The starting design is a 117-residue nanobody that sits with all three CDR loops against the strands of its target, a 2Fe-2S ferredoxin from Rhodospirillaceae. Nothing here is measured: every structure and outcome is a computed prediction.

Target sequence: MPKIIFYKEQGMRTEIEVQPGQTLLEVAREHDIDIEGTCEGNLACATCHLIIDKDWSSKIPQATEDERDMLDLVNGLTVNSRLGCQIKVTDDLNGLIVFVPVAC

Starting design: EVQLVESGGGLVQTGGSLRLSCTASGSISDFVLMGWYRQVPGTQYELVAGIISYGGPVYEDSVKGRFTISRDNAKNTLYLQMNSLKPEDTGMYYCAGDLRENLKESWGQGTQVTVSS

The two are predicted to dock like this:
Amino acid sequence: MPKIIFYKEQGMRTEIEVQPGQTLLEVAREHDIDIEGTCEGNLACATCHLIIDKDWSSKIPQATEDERDMLDLVNGLTVNSRLGCQIKVTDDLNGLIVFVPVAC
Amino acid sequence: EVQLVESGGGLVQTGGSLRLSCTASGSISDFVLMGWYRQVPGTQYELVAGIISYGGPVYEDSVKGRFTISRDNAKNTLYLQMNSLKPEDTGMYYCAGDLRENLKESWGQGTQVTVSS
């Protein structure tokens, strides 16, 4: 099973083995990682903001125009920012490093 | 393998200051997270202050406003400036970090900080 590594703001590292096909938002919610997501994976809000490690950003599919439009609403946007509801875990993402920004 | 060596610990009175240094044998930019940990009773280590690769420094709530983490990439050295020290800051402080390549943790040997009342 692919392993996803979450780094929280206080430097806490959590390693989670994930079934392929889940989104990063779903994974975070199942494991009580602090993402204030009220969206259901339909791009209705920007509360599932995550930051992808710079070495991993080129290895995941690029954000769609709709995702980029929603990201414009995010406080603390970076060049590696993504919405967790838009990234599905695959076997290719084993070892993916993700940073959890501070909730507003 | 990167080695980390701490220095700067010692005995200081309440309200005093210390500056901890951590020198790496390799590039400190190769770490996802690099920072200072202190030992919580038992086996758990707690991050006091760190630098995460995507952004600026992070701090434990109890040290915010008193401690400042910084780095000098040219010297491969991480610093912790500790001001307004309290007796509860007493402990063994370790420089540690996660290497980006394999996420292997690298730890120093620790430096003792003792704050007297």

Numbering is sequential along each chain, not by an antibody scheme, and all mutations are in the binder. In CDR1, Val32 rests on target Tyr7, Ile97 and Phe99, and Leu33 on target Tyr7 and Gly11. In CDR2, Ile52 and Tyr54 meet target Phe99, with Tyr54 also reaching target Ile51. In CDR3, Asp98 hydrogen bonds to target Tyr7 and pairs with target Arg13, while Arg100 forms salt bridges with target Asp53 and Asp55, near the like-charged Lys54. Binder Leu103 covers target Ile5 and Ile97, and its backbone hydrogen bonds to target Arg13.

Round 1 changes valine 32 to proline, valine 58 to isoleucine and leucine 103 to isoleucine. Under these mutations, predicted affinity goes down. The variant has no reliable pose, so contacts cannot explain the loss, though proline may distort CDR1. The starting design remains the running best.

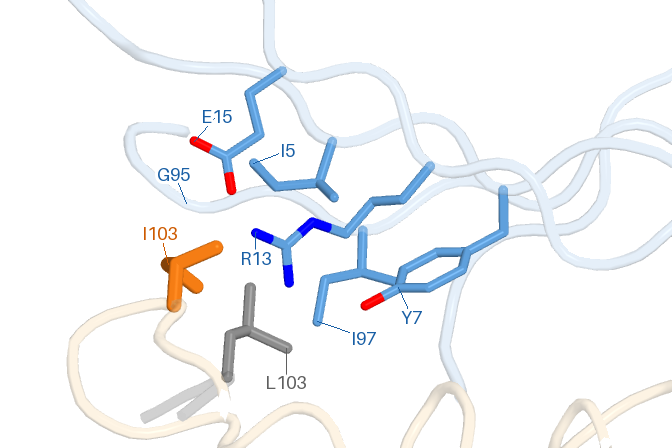
Leucine 103 to isoleucine, with the old side chain gray, the new one orange, and target residues including Ile5, Arg13 and Ile97 blue. Only one of the repeated predictions is pictured each time, with dashes for its possible hydrogen bonds; only those that persist from model to model count as bonds in the text.

Round 2 changes glycine 55 to leucine, which likely favors complex formation by a wide margin. The glycine has no lasting contact, whereas the leucine lies against target Lys8, Glu9, Phe99, Val100 and Pro101. Binder Ile52 also gains target Glu9 and Gly11, and binder Ser53 reaches target Phe99. Burying this partly hydrophobic patch probably anchors CDR2. Leu55 is carried forward.

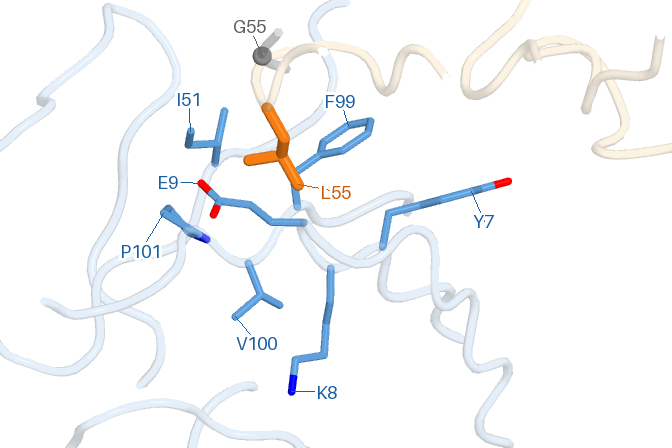
Glycine 55 to leucine by target Lys8, Phe99, Val100 and Pro101, with the old binder laid onto the new pose.

Round 3 changes valine 32 to leucine and valine 58 to threonine. With both in place, predicted binding is stronger than for the running best. Leu32 keeps target Tyr7 and Phe99 and recovers Ile97, which the valine no longer reaches after round 2. Thr58 stays against target Gln10 and trades contact with Glu9 for a hydrogen bond to the Gln10 backbone. Binder Tyr54 gains a hydrogen bond to target Asp53, while binder Leu103 loses its packing against target Arg13. The longer side chain, the new hydroxyl or both may help, and both mutations are kept.

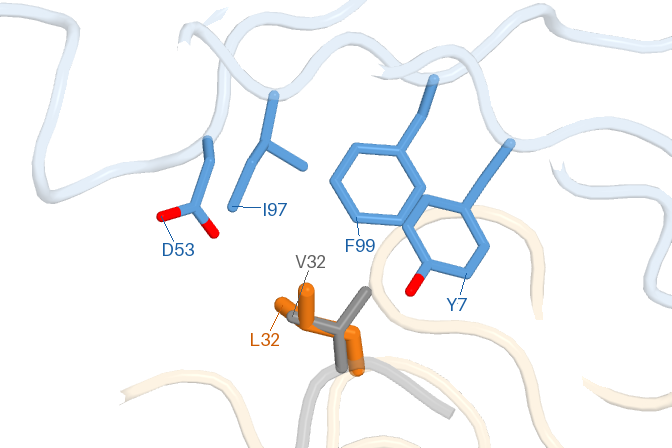
Valine 32 to leucine among target Tyr7, Asp53, Ile97 and Phe99.

In round 4, the isoleucine 52 to valine variant probably binds about equally well. The shorter side chain keeps target Phe99 but leaves Glu9 and Gly11, and binder Thr58 loses its hydrogen bond. Binder Leu55 picks up target Glu9, perhaps compensating. Ile52 stays.

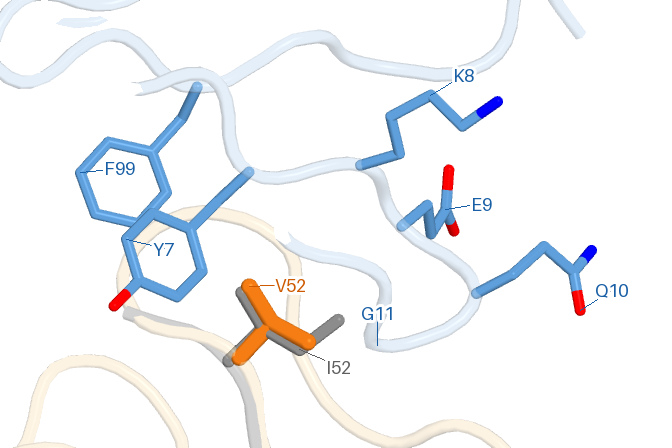
Isoleucine 52 to valine near target Glu9, Gly11 and Phe99.

Round 5 changes leucine 32 to isoleucine, leucine 33 to phenylalanine and leucine 103 to phenylalanine. Under these mutations, computed affinity drops steeply. Ile32 loses target Ile97, and Phe33 shifts from target Tyr7 to Gln10, although Phe103 adds contact with target Tyr7 and Arg13. Binder Ile52 swaps target Glu9 and Gly11 for Tyr7, and binder Tyr54 loses its bond to target Asp53. The rings may crowd the interface, and the set is dropped.

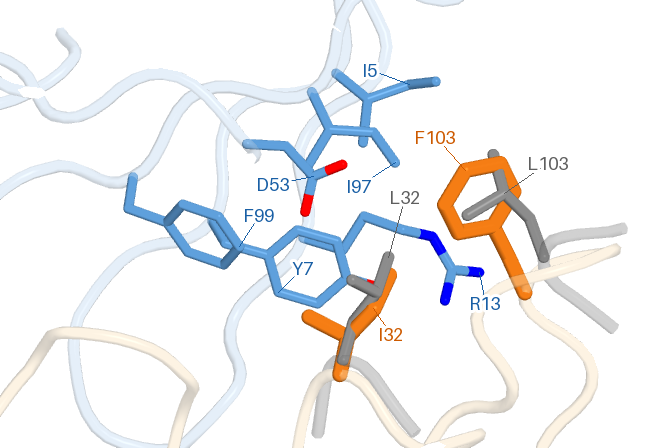
Leucine 103 to phenylalanine and leucine 32 to isoleucine by target Ile5, Tyr7, Ile97 and Phe99.

Round 6 changes leucine 32 to phenylalanine, which likely disfavors complex formation. The ring retains target Tyr7, Ile97 and Phe99 and extends to Asp53. Nonpolar bulk beside that carboxylate may cost more than it returns, so Leu32 stays.

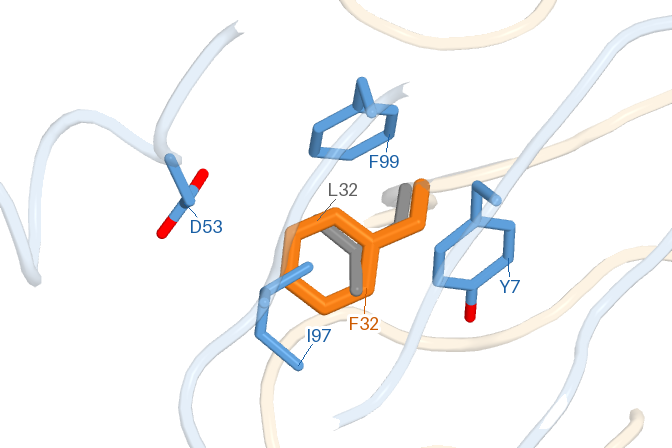
Leucine 32 to phenylalanine among target Tyr7, Asp53, Ile97 and Phe99.

Round 7 changes tyrosine 54 to arginine, leucine 55 to tyrosine and arginine 100 to alanine. With these in place, modelled binding is far weaker than for the running best, and none is kept. No dependable pose emerges. The set replaces the ring on target Ile51 and Phe99, the leucine by target Pro101 and the salt bridge partner of target Asp53, and any of these could matter.

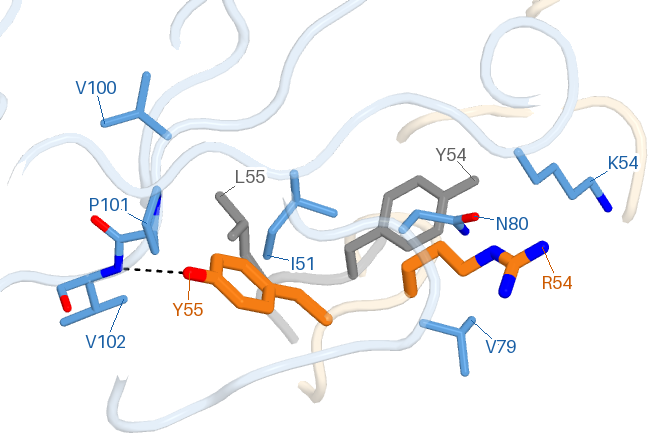
Tyrosine 54 to arginine and leucine 55 to tyrosine near target Ile51, Lys54, Val100 and Pro101.

In round 8, the leucine 33 to proline variant is predicted to bind far worse. Proline holds target Tyr7 but loses Gly11, and binder Tyr54 parts from target Asp53, although binder Thr58 gains target Glu9. The constrained backbone may reshape CDR1 and disturb the neighboring loop. Leu33 stays.

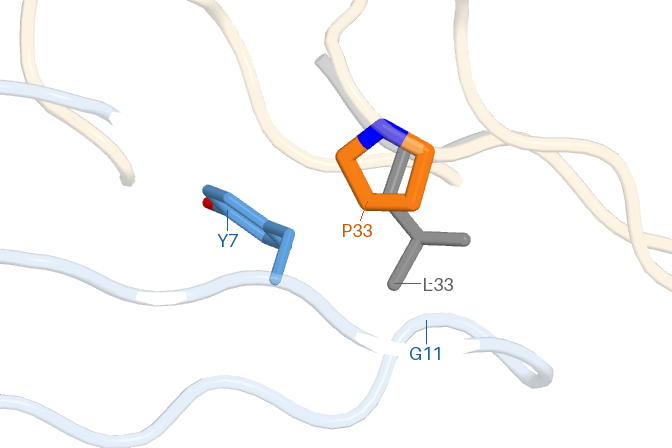
Leucine 33 to proline beside target Tyr7 and Gly11.

Round 9 changes tyrosine 54 to tryptophan, aspartate 98 to glutamate and leucine 103 to alanine. Under these mutations, expected affinity falls sharply, and they are discarded. The pose is too uncertain to read. Plausibly, alanine is too small to cover target Ile5 and Ile97, or the two larger residues misplace their polar groups.

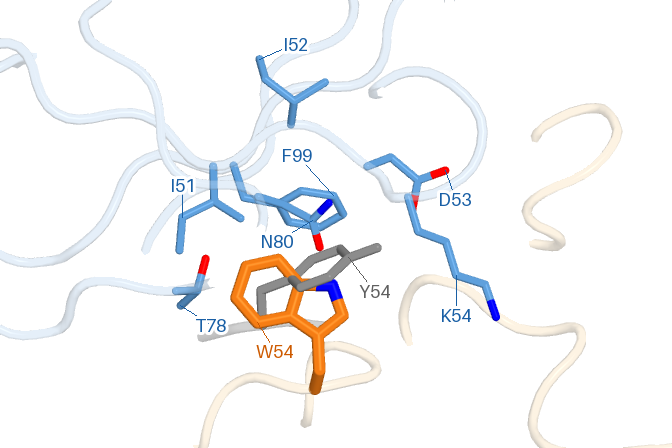
Tyrosine 54 to tryptophan near target Ile51, Asp53 and Phe99, with the variant laid onto the earlier pose.

Round 10 changes threonine 58 to glycine, which likely disfavors complex formation strongly. Threonine leans on target Gln10 and bonds to its backbone, whereas glycine only grazes it. Round 4 loses that bond at no clear cost, so lost packing or a floppier backbone probably contributes. Thr58 stays.

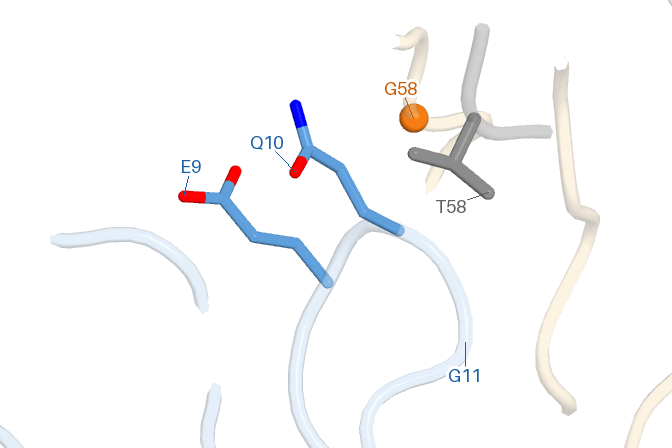
Threonine 58 to glycine beside target Glu9, Gln10 and Gly11.

Round 11 changes isoleucine 28 to leucine, serine 53 to alanine and glutamate 105 to threonine. With these in place, computed binding is stronger than for the running best. Ala53 touches target Phe99 as the serine does, and positions 28 and 105 have no lasting contact before or after. Binder Arg100 now also lies against target Asp53, but the contacts do little to explain the gain. All three are carried forward.

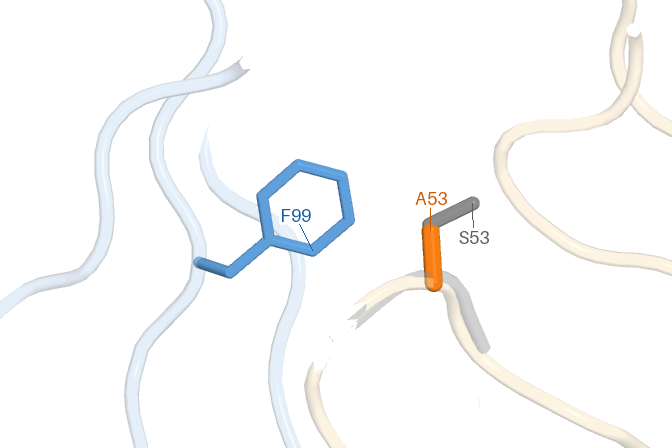
Serine 53 to alanine beside target Phe99.

Round 12 changes leucine 32 to valine, alanine 53 to serine and glutamate 101 to proline. This variant is expected to bind about equally well. Val32 gives up target Ile97, which Pro101 now brushes. Ser53 keeps target Phe99, and binder Leu103 gains target Tyr7. Small effects may cancel, and the running best stands.

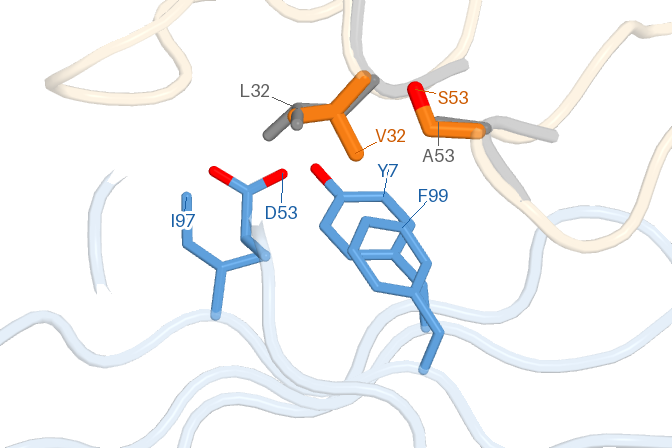
Leucine 32 to valine and alanine 53 to serine near target Tyr7, Ile97 and Phe99.

Round 13 changes isoleucine 52 to valine and glutamate 101 to arginine. Under this pair, predicted affinity holds steady. Val52 again leaves target Glu9 and Gly11, binder Thr58 loses its hydrogen bond, and binder Leu55 exchanges target Lys8 for Glu9. Neither residue at 101 settles on the target. The pair is not kept.

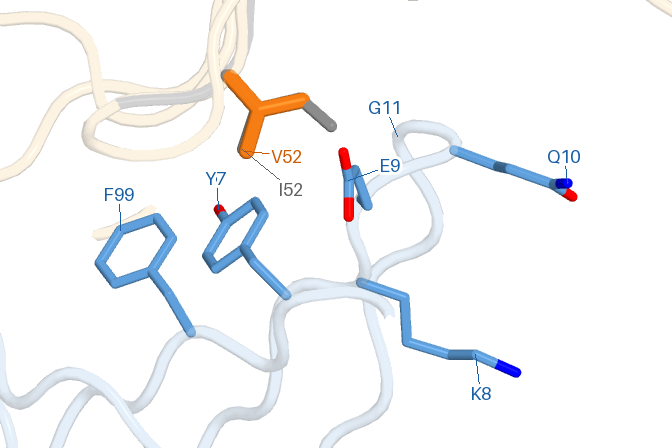
Isoleucine 52 to valine near target Lys8, Glu9, Gly11 and Phe99.

Round 14 changes leucine 33 to tyrosine, tyrosine 54 to histidine and arginine 100 to methionine. Together they likely disfavor complex formation heavily and are dropped. Methionine cannot form the salt bridge to target Asp53, but without a trustworthy pose or separate tests the cause remains open.

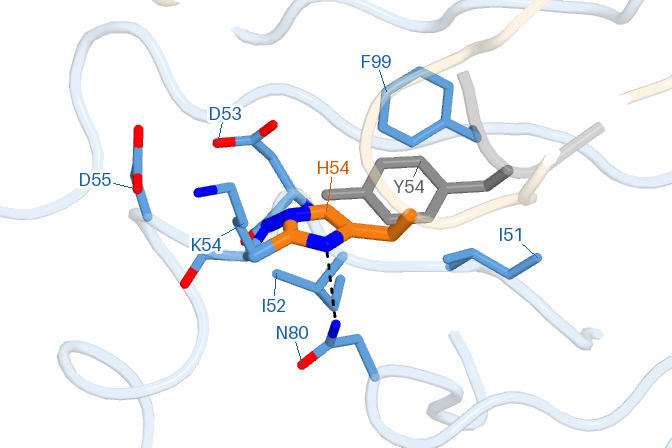
Tyrosine 54 to histidine near target Ile51, Asp53, Lys54 and Phe99.

Round 15 changes threonine 58 to valine and leucine 103 to phenylalanine. With both in place, predicted binding is far weaker than for the running best. Val58 touches target Glu9 and Gln10 without the hydrogen bond, while Phe103 keeps the leucine's contacts with target Ile5, Arg13 and Ile97. These modest shifts do not explain so large a loss. Neither mutation is kept.

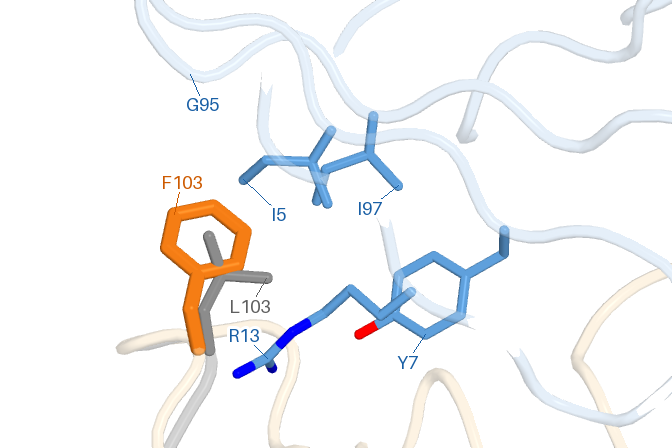
Leucine 103 to phenylalanine by target Ile5, Tyr7, Arg13 and Ile97.

In round 16, the leucine 32 to methionine variant is modelled as binding worse. Both side chains meet target Tyr7, Ile97 and Phe99, so the contacts give no reason, though flexible methionine may cost more to hold in place. Leu32 stays.

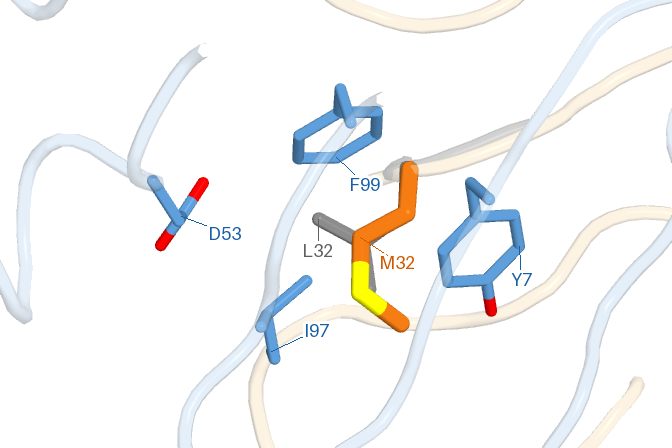
Leucine 32 to methionine among target Tyr7, Asp53, Ile97 and Phe99.

Round 17 changes alanine 53 to isoleucine, tyrosine 54 to histidine and threonine 58 to valine. Under these mutations, computed affinity goes far down. Ile53 keeps target Phe99. His54 retains target Ile51 and Phe99 but lacks the tyrosine's hydrogen bonds to target Asp53 and the Lys54 backbone, and Val58 cannot bond to target Gln10. Binder Ile52 leaves target Glu9, and binder Arg100 leans on target Lys54 instead of Asp53. The combined loss of polar contacts may be responsible, and the set is discarded.

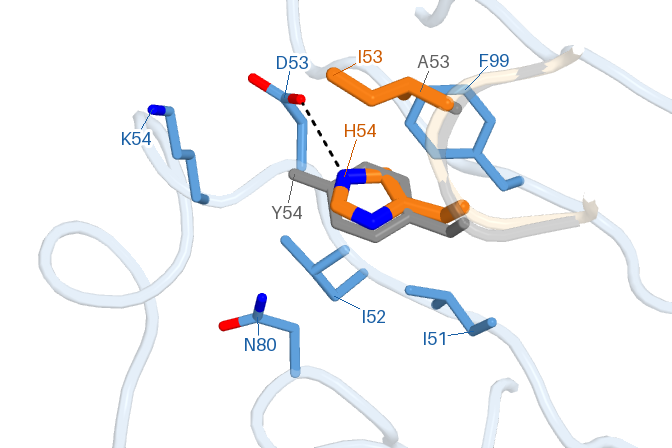
Tyrosine 54 to histidine and alanine 53 to isoleucine near target Ile51, Asp53, Lys54 and Phe99.

Round 18 repeats isoleucine 52 to valine on the current running best, which likely leaves complex formation unaffected. As before, valine keeps only target Phe99, binder Leu55 takes up target Glu9, and binder Thr58 loses its hydrogen bond. Ile52 stays, although its extra carbon seems dispensable.

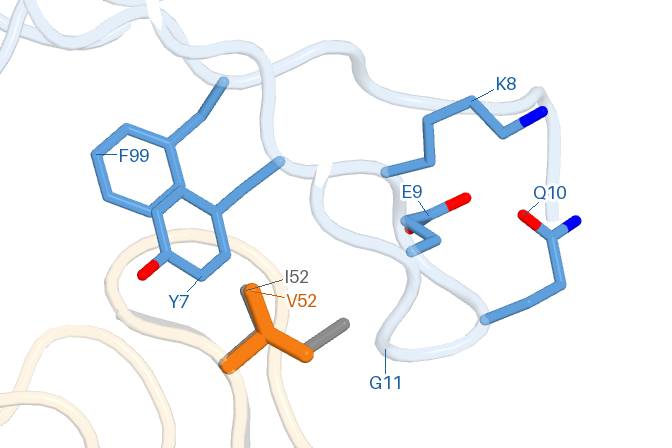
Isoleucine 52 to valine near target Glu9, Gln10, Gly11 and Phe99.

In round 19, with glutamate 101 to arginine in place, predicted binding is about the same as for the running best. Neither side chain engages the target consistently, which probably explains why reversing the charge matters so little. Glu101 stays.

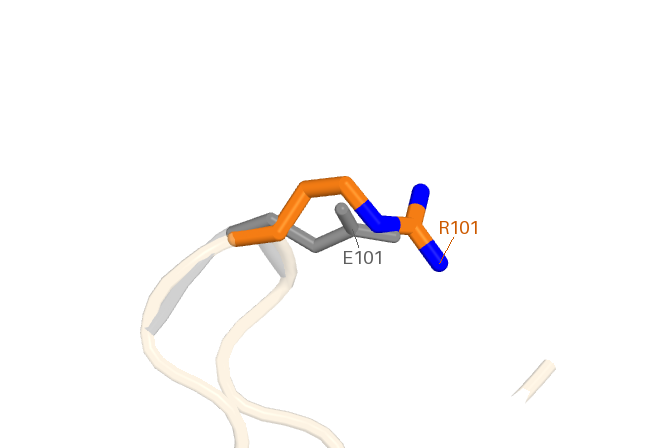
Glutamate 101 to arginine, with no target residue close enough to be drawn.

The overall best is the round 11 design, which differs from the start by Leu28, Leu32, Ala53, Leu55, Thr58 and Thr105. It is predicted to bind far better than the starting design, with moderate confidence in the modelled interface.

Final design: EVQLVESGGGLVQTGGSLRLSCTASGSLSDFLLMGWYRQVPGTQYELVAGIIAYLGPTYEDSVKGRFTISRDNAKNTLYLQMNSLKPEDTGMYYCAGDLRENLKTSWGQGTQVTVSS

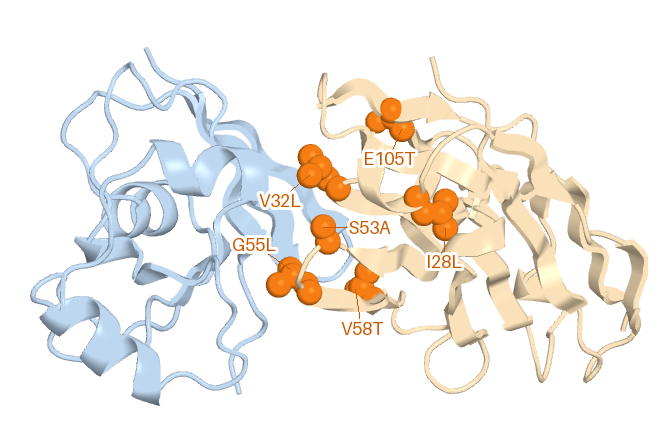
The whole final complex, target pale blue and binder pale orange, with side chains that differ from the start as orange spheres.

The predictions favor a binder that covers the hydrophobic surface around target Tyr7, Ile97 and Phe99 with medium-sized aliphatic side chains. Leucine at binder position 55, reaching target Val100 and Pro101, is the only gain traced to a single mutation. At 32, leucine beats phenylalanine and methionine. Binder Leu33 and Leu103 complete the cover, although 103 is only ever changed alongside other positions. Position 52 accepts isoleucine or valine, and 101 either charge.

Around that core, the favored designs keep polar partners: binder Tyr54 for target Asp53 and the Lys54 backbone, Thr58 for target Gln10, Asp98 for target Tyr7 and Arg13, and Arg100 for target Asp53. Of these, only Thr58 is tested alone. The predictions argue against proline at 33 and glycine at 58 and, less directly, against combinations that put aromatic rings at 33 or 103 or replace Tyr54.